# Nanobody design against a PASTA domain-containing protein

The starting design is a 126-residue nanobody (VHH) set against a PASTA domain-containing protein from Actinomycetota. All structures and outcomes here come from computation, and none has been checked by experiment.

Target sequence: MRRILMLLALCAVLAGCGGTYNPPAVPAATPTSPSALTVPDEVGKNAAVALDELHKLGFTNVDLGTVDGHEVVILPQNWTVRTQSAAPGTRLAGAAKIVLGCARNG

Starting design: QVQLVESGGGSVQAGGSLRLSCAASGNISSIRLMGWFRQAPGKEREGVAALDGRDGSTYYADSVKGRFTVSLDNAKNTVYLQMNSLKPEDTALYYCAAKARYGGGGYFLAGYIDYWGQGTQVTVSA

Predicted structure:
């Protein structure tokens, strides 16, 4: 009786420990499927055109910077896009930040 | 919740001057940028001049710089556009526009404008 109980207790202990049989967590980096807006090529375009195109595509977080460091872009039509923070073809959520580096027309 | 009413449009000979007015009413404390757009026949609406209410800075389309002046009368909540040395290519429907302090983007671009006036016609004869 005592030997059988010890064997049953060992089995009960093994049956009570479920931690090692948890399925692996889904990868913690299950990518949020991008809400798949493709970044266009805006370099060389007028900044007003570029902003309007990005806005129409669904990008809501677009910032214009200046390459001269002393100006802010208020009237985008006076500026040309020289750089963009996300390469053309990149897949981003609509709320992802895009920065366009701009120089004055001229 | 902001209303913009333009006045001062009309016809003038090339080289002449006009002054447009835009009276703002309602929740005007919410406005950051105020100024003017225009739409010429067959063209897209373009920004002309803007004033930043935070620091009084002014900004102009390159095509009007040196000829047009935007200004603000805080007591009357009225923005003005003084247009000098007018050219036939300045012929357009002129809109007062305002961008609110809140929300994304501080750009004076049509897709970012929160409040529009109804427009006033400016016609410049050769």

Numbering runs sequentially along each chain, without an antibody scheme. The binder's CDR3 covers a largely hydrophobic patch. Its Tyr107 lies against target Leu51, Leu64 and Pro76 and hydrogen bonds to the Leu64 backbone. Binder Phe108 pairs backbones with target Ile74 and rests on Ile74 and Leu75. Binder Leu109 meets target Ala48, Leu51 and Pro76, and binder Tyr112 also reaches Leu51.

From CDR1, Leu33 touches target Ile74, while Tyr59 of CDR2 covers target Ile74 and Leu75. The framework adds backbone hydrogen bonds, from Gly47 to target Gln77 and from Tyr60 and Asp62 to target Asn78. Target Arg104 forms a salt bridge with binder Asp62 but also sits near the like-charged binder Lys65.

## Trial 1: Leu109Ile, Ala110Ser

The short version for Leu109Ile with Ala110Ser: predicted binding is worse. Binder Ile109 keeps leucine's contacts with target Ala48, Leu51 and Pro76, position 110 has no lasting partner either way, and binder Tyr112 gains target His55. These contacts do not explain the decline. The starting design remains the incumbent.

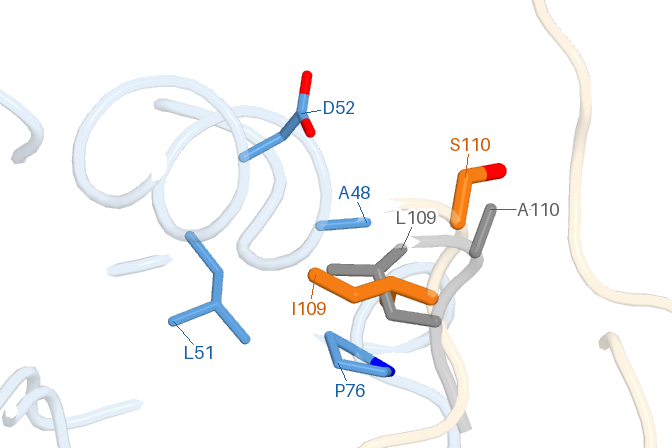
Leu109Ile and Ala110Ser, with old side chains in gray, new ones in orange, and target Ala48, Leu51, Asp52 and Pro76 in blue. Throughout, dashed lines are the polar contacts of just the one model drawn; the description keeps to bonds found in a majority of the models.

## Trial 2: Leu33Ile, Arg101Gly, Gly111Lys

For the variant with Leu33Ile, Arg101Gly and Gly111Lys, predicted affinity falls sharply. In the incumbent, Leu33 touches target Ile74, Arg101 has no stable partner, and Gly111 grazes target His55. The variant cannot be placed reliably on the target, and no single change can be blamed.

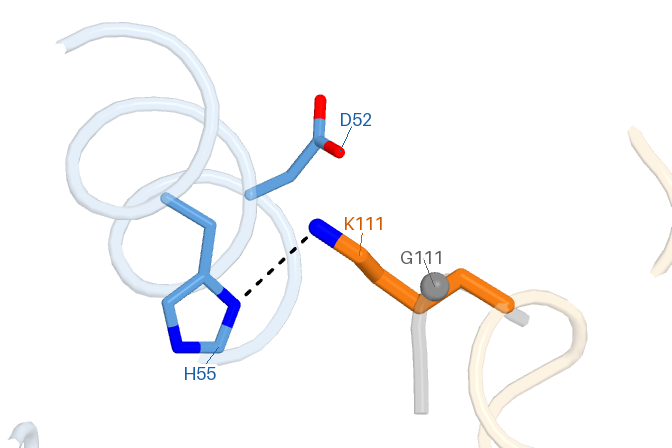
Gly111Lys beside target Asp52 and His55.

## Trial 3: Tyr59Phe, Leu109Arg

On this prediction, Tyr59Phe with Leu109Arg would leave binding about the same. Binder Phe59 still covers target Ile74 and Leu75. Binder Arg109 retains leucine's partners and adds a salt bridge to target Asp52, but binder Glu44 now lies near that same acid. Attraction and repulsion may offset each other. Neither change is kept.

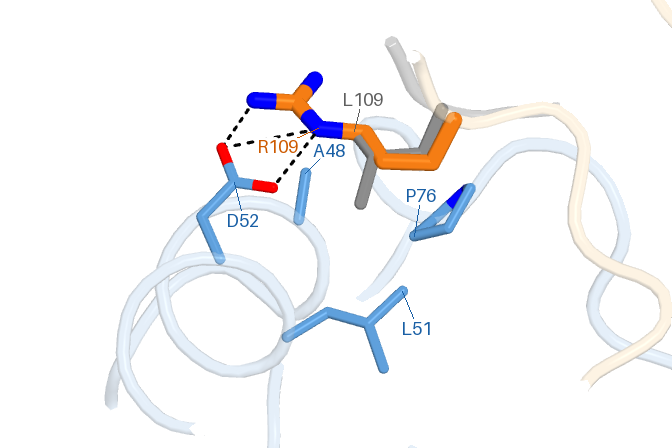
Leu109Arg among target Ala48, Leu51, Asp52 and Pro76.

## Trial 4: Gly111Ser

Gly111Ser pushes predicted binding upward. The glycine grazes target His55, whereas the serine brushes Asp52 on the same helix, and binder Leu109 loses target Pro76. Such faint contact explains little, though serine may help by restricting a flexible CDR3 backbone. This design becomes the incumbent.

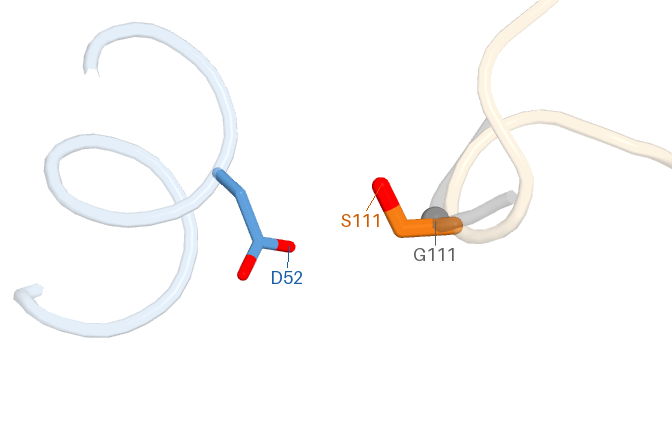
Gly111Ser next to target Asp52.

## Trial 5: Tyr59Phe

Tyr59Phe appears to have essentially no effect on modelled binding. Either ring rests on target Ile74 and Leu75, suggesting that the tyrosine hydroxyl contributes little. The incumbent keeps Tyr59.

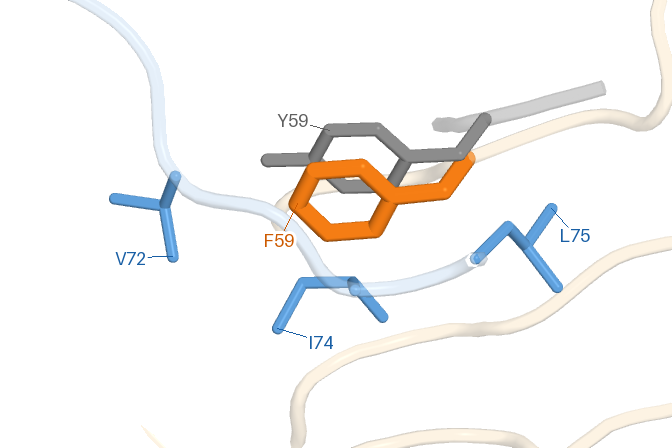
Tyr59Phe with target Val72, Ile74 and Leu75.

## Trial 6: Leu109Phe

Carrying Leu109Phe, the nanobody is predicted to bind less well than the incumbent. The ring retains target Ala48 and Leu51 and adds Asp52 and Pro76, while binder Ser111 gains a hydrogen bond to target His55. However, binder Tyr107 trades target Leu51 for Val73, and binder Leu33 and Phe108 lose their packing against target Ile74. The rigid ring may win its contacts by displacing neighbours. Leu109 stays.

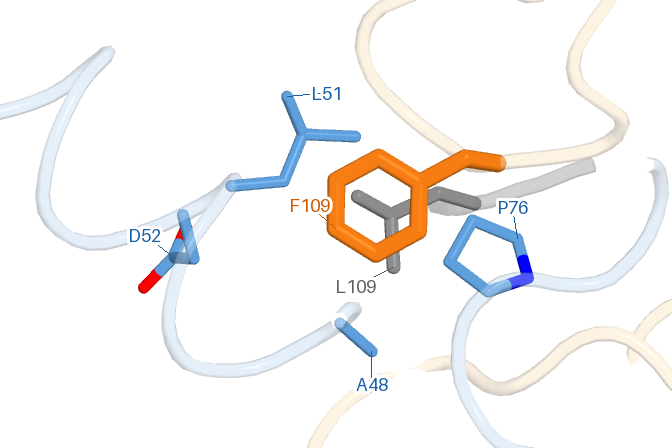
Leu109Phe with target Ala48, Leu51, Asp52 and Pro76.

## Trial 7: Leu33Ser

In short, Leu33Ser gives much worse predicted binding. A small polar group replaces the CDR1 leucine that touches target Ile74, and no dependable arrangement of the complex emerges. Leucine's hydrophobic bulk may support both that contact and the surrounding binder loops. The change is dropped.

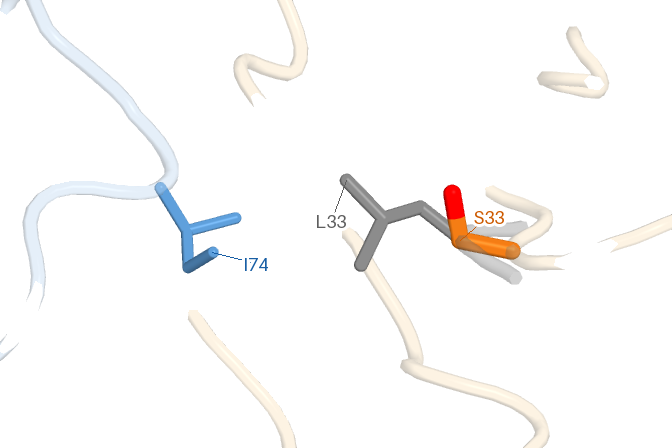
Leu33Ser near target Ile74.

## Trial 8: Gly56Thr, Tyr107Ser, Leu109Lys

With Gly56Thr, Tyr107Ser and Leu109Lys, computed affinity drops far below the incumbent's. Binder Gly56 has no regular partner, but Tyr107 and Leu109 both cover the patch around target Leu51. Losing that hydrophobic cover is a plausible cause, although the variant's placement is uncertain and the changes cannot be separated. None is retained.

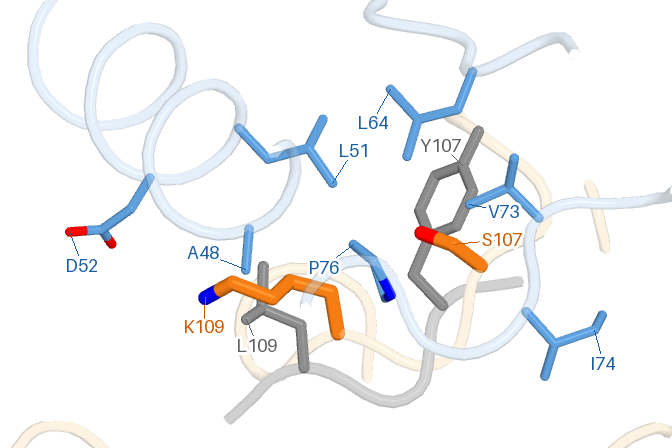
Tyr107Ser and Leu109Lys with target Ala48, Leu51, Leu64 and Pro76.

## Trial 9: Leu33Thr

By this prediction, Leu33Thr would make binding much weaker. The shorter threonine fails to hold target Ile74, and binder Phe108 also loses its packing there, although binder Tyr107 gains target Val73. As with serine, a small polar residue seems unable to replace leucine's bulk. The incumbent stands.

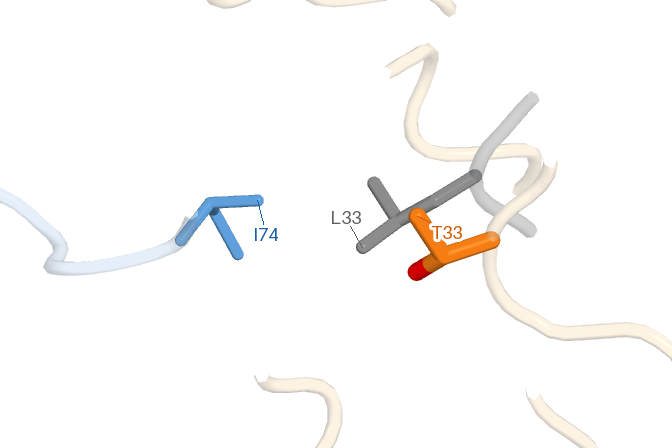
Leu33Thr near target Ile74.

## Trial 10: Tyr107Asn

Tyr107Asn drives expected binding steeply downward. The tyrosine spans target Leu51, Leu64 and Pro76 while bonding to the Leu64 backbone. Asparagine can form hydrogen bonds but probably lacks the reach and nonpolar surface for this site. The complex is too uncertain to assign new contacts, and Tyr107 stays.

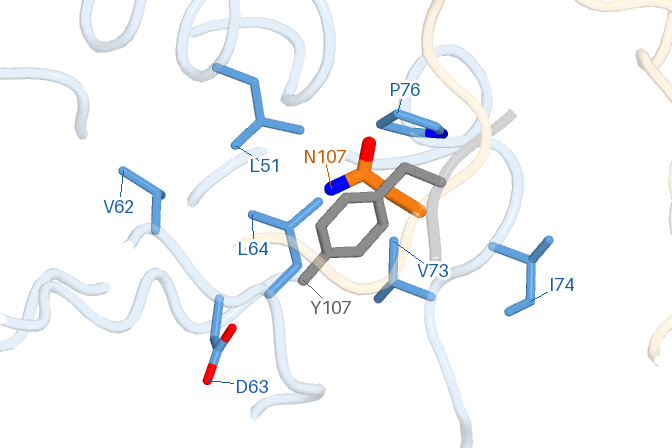
Tyr107Asn amid target Leu51, Leu64, Val73 and Pro76.

## Trial 11: Tyr107Arg

Tyr107Arg appears to impair modelled binding severely. Arginine has length, but would bring a charge to the hydrophobic site formed by target Leu51, Leu64 and Pro76. That mismatch is an inference, since the binder again has no trustworthy placement. The change is discarded.

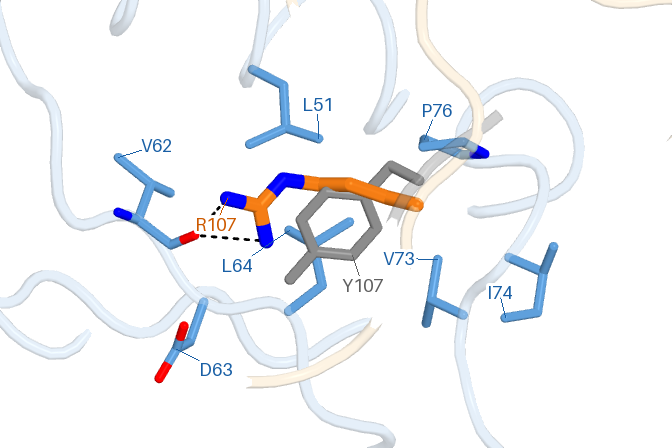
Tyr107Arg amid target Leu51, Asp63, Leu64 and Pro76.

## Trial 12: Gly106Trp, Tyr107Ile

With Gly106Trp and Tyr107Ile, the design is predicted to bind far more weakly than the incumbent. Binder Trp106, like the glycine, only skims target Val73 and Ile74. Binder Ile107 keeps tyrosine's hydrophobic partners but loses the hydrogen bond to target Leu64. Elsewhere, binder Leu109 regains target Pro76 and binder Leu33 loses target Ile74. Hydrophobic contact alone may be insufficient at 107, though the tryptophan could share responsibility. Both changes are dropped.

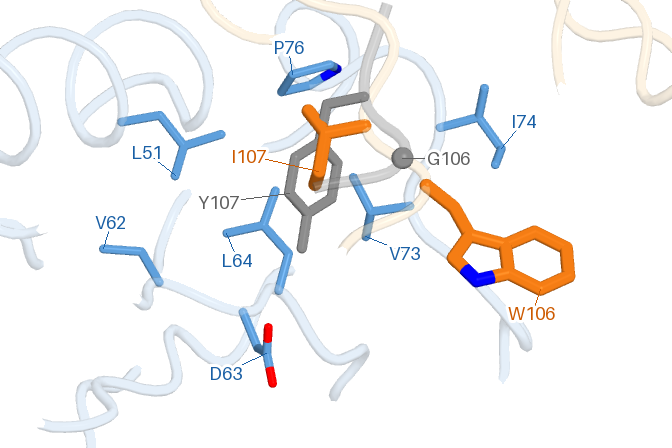
Tyr107Ile and Gly106Trp with target Leu51, Leu64, Val73, Ile74 and Pro76.

## Trial 13: Tyr107Lys

The verdict on Tyr107Lys: much poorer predicted binding. Lysine touches target Leu51 and bonds to the backbone of Val62, but gives up Leu64 and Pro76. Binder Leu33 also loses target Ile74. A substitute hydrogen bond apparently cannot make up for the ring's fit, so the incumbent holds.

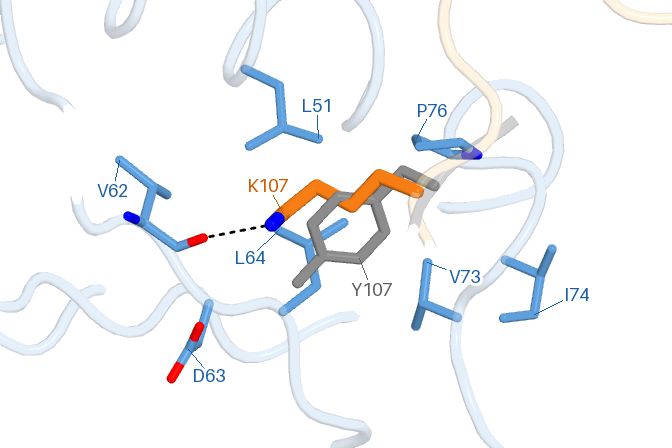
Tyr107Lys with target Leu51, Val62, Leu64 and Pro76.

## Trial 14: Ala50Tyr, Tyr59Asp, Tyr112Phe

For the combination of Ala50Tyr, Tyr59Asp and Tyr112Phe, predicted affinity falls a long way. In the incumbent, Ala50 grazes target Ile74, Tyr59 covers target Ile74 and Leu75, and Tyr112 meets target Leu51. Crowding at binder position 50 or a poor fit of the short aspartate could matter, but without a reliable complex the cause remains open. Nothing carries forward.

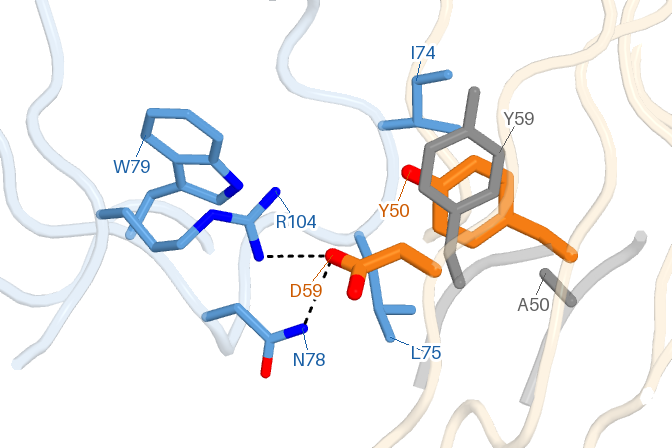
Tyr59Asp and Ala50Tyr with target Ile74, Leu75, Asn78, Trp79 and Arg104.

## Trial 15: Tyr59Glu, Leu109Ile

As modelled, Tyr59Glu with Leu109Ile would make binding stronger. Where tyrosine offers only packing, binder Glu59 hydrogen bonds to the backbone of target Ile74 and Leu75 and to Asn78 and Trp79. It also forms a salt bridge with target Arg104 and stays against Leu75. Binder Ile109 adds target Pro76 to Ala48 and Leu51, and binder Tyr107 gains target Asp63 and Val73.

In exchange, binder Leu33 and Phe108 lose their packing against target Ile74, and binder Asp62 loses its backbone bond to target Asn78. The new polar network is a plausible source of the gain, but neither change is tested alone. Both enter the incumbent.

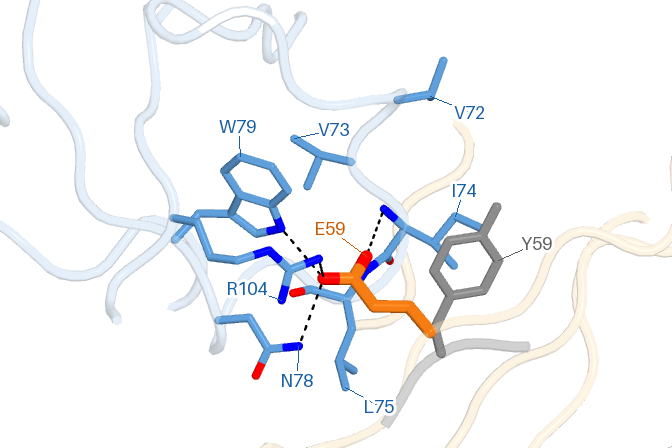
Tyr59Glu with target Ile74, Leu75, Asn78, Trp79 and Arg104.

## Trial 16: Ser111Tyr

Ser111Tyr moves computed binding downward. In the current incumbent, Ser111 hydrogen bonds to target Asp52, and tyrosine exchanges that bond for contact with His55. Binder Tyr107 also loses target Leu51. These losses seem to outweigh the renewed packing of binder Glu59 and Phe108 against target Ile74, along with a hydrogen bond from binder Tyr112 to target His55. The incumbent is unchanged.

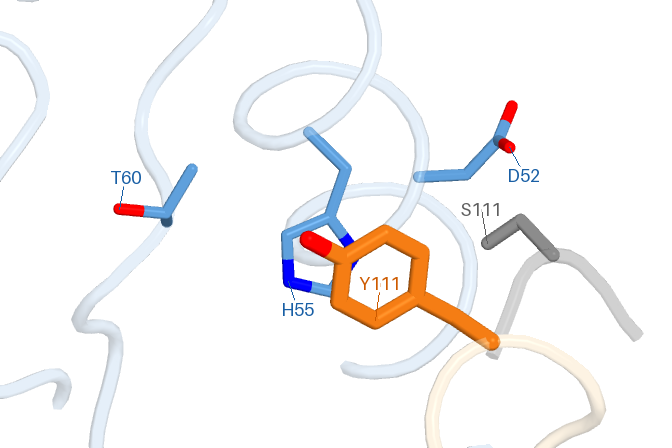
Ser111Tyr with target Asp52, His55 and Thr60.

## Trial 17: Gly105Lys, Ser111Tyr, Tyr112Met

Together, Gly105Lys, Ser111Tyr and Tyr112Met appear to improve predicted binding. Binder Lys105 rests against target Asp63, where glycine only brushes Val62. Binder Tyr111 gives up serine's hydrogen bond but now lies across target Leu51, Asp52 and His55. Binder Met112 has no persistent contact, releasing target His55, and binder Glu59 and Phe108 regain packing against target Ile74.

Since Ser111Tyr alone is unfavorable, its companions matter. Removing the ring at 112 may make room for one at 111, or Lys105 may supply its own benefit. All three changes join the incumbent.

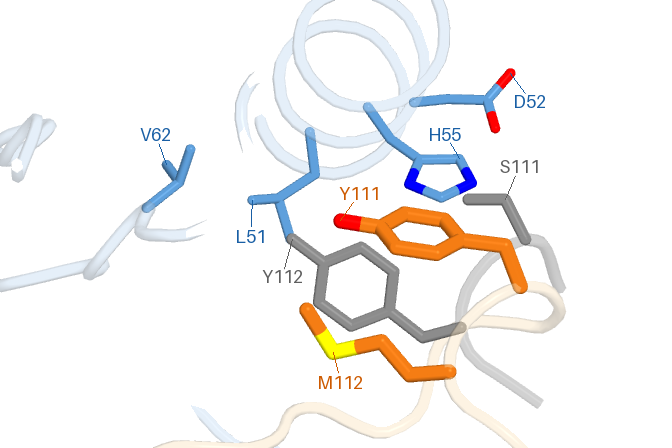
Ser111Tyr and Tyr112Met with target Leu51, Asp52, His55 and Val62.

## Trial 18: Tyr107Glu

Carrying Tyr107Glu, the binder has lower predicted affinity than the incumbent. Glutamate still touches target Leu64, Val73 and Pro76, but loses Leu51 and the Leu64 backbone bond. Binder Lys105 and Tyr111 lose target Asp63 and Asp52 respectively, while binder Met112 picks up target Leu51. A carboxylate probably suits this hydrophobic site poorly, and Tyr107 is retained.

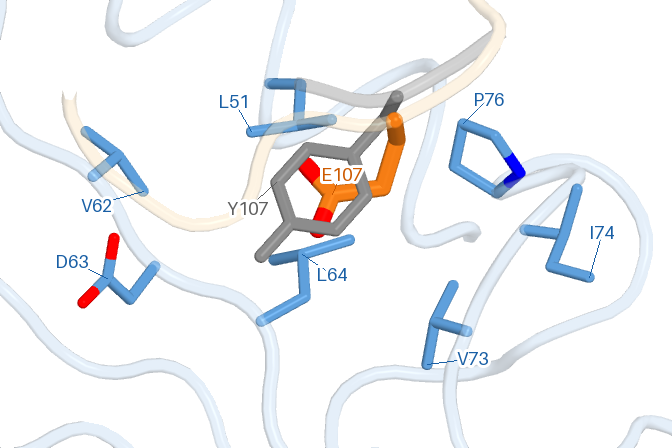
Tyr107Glu amid target Leu51, Leu64, Val73 and Pro76.

## The final design

The best design is that of trial 17, which differs from the start by Tyr59Glu, Gly105Lys, Leu109Ile, Gly111Tyr and Tyr112Met. Its interface is modelled with confidence, and its predicted binding is far better than the starting design's.

Final sequence: QVQLVESGGGSVQAGGSLRLSCAASGNISSIRLMGWFRQAPGKEREGVAALDGRDGSTEYADSVKGRFTVSLDNAKNTVYLQMNSLKPEDTALYYCAAKARYGGKGYFIAYMIDYWGQGTQVTVSA

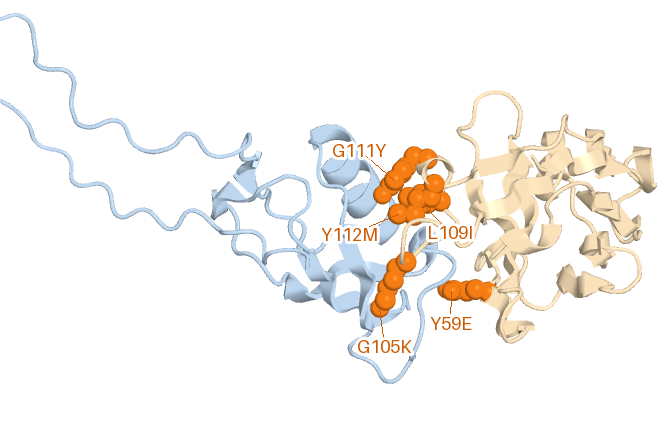
The final complex, with the target in pale blue, the binder in pale orange and side chains that differ from the start as orange spheres.

## What this target wants from a binder

The predictions favor a hydrophobic CDR3 core secured by backbone hydrogen bonds. Binder Tyr107 combines a ring against target Leu51, Leu64, Val73 and Pro76 with a bond to the Leu64 backbone, and every design replacing it fares worse. Binder Phe108 holds the target's Ile74 and Leu75 loop, while the backbones of framework Gly47 and Tyr60 engage target Gln77 and Asn78, although these binder positions are never varied.

Around that core, the favored design pairs Glu59, which reaches the target's loop backbone, Asn78, Trp79 and Arg104, with an aliphatic side chain at binder position 109. Tyrosine at 111 is favored along the target helix when accompanied by Lys105 and Met112. Without them, serine does better.

The predictions argue against small or charged residues at binder position 107 and against phenylalanine at 109. They also disfavor small polar residues at 33, where leucine is the safer choice even though it makes no steady target contact in the final complex.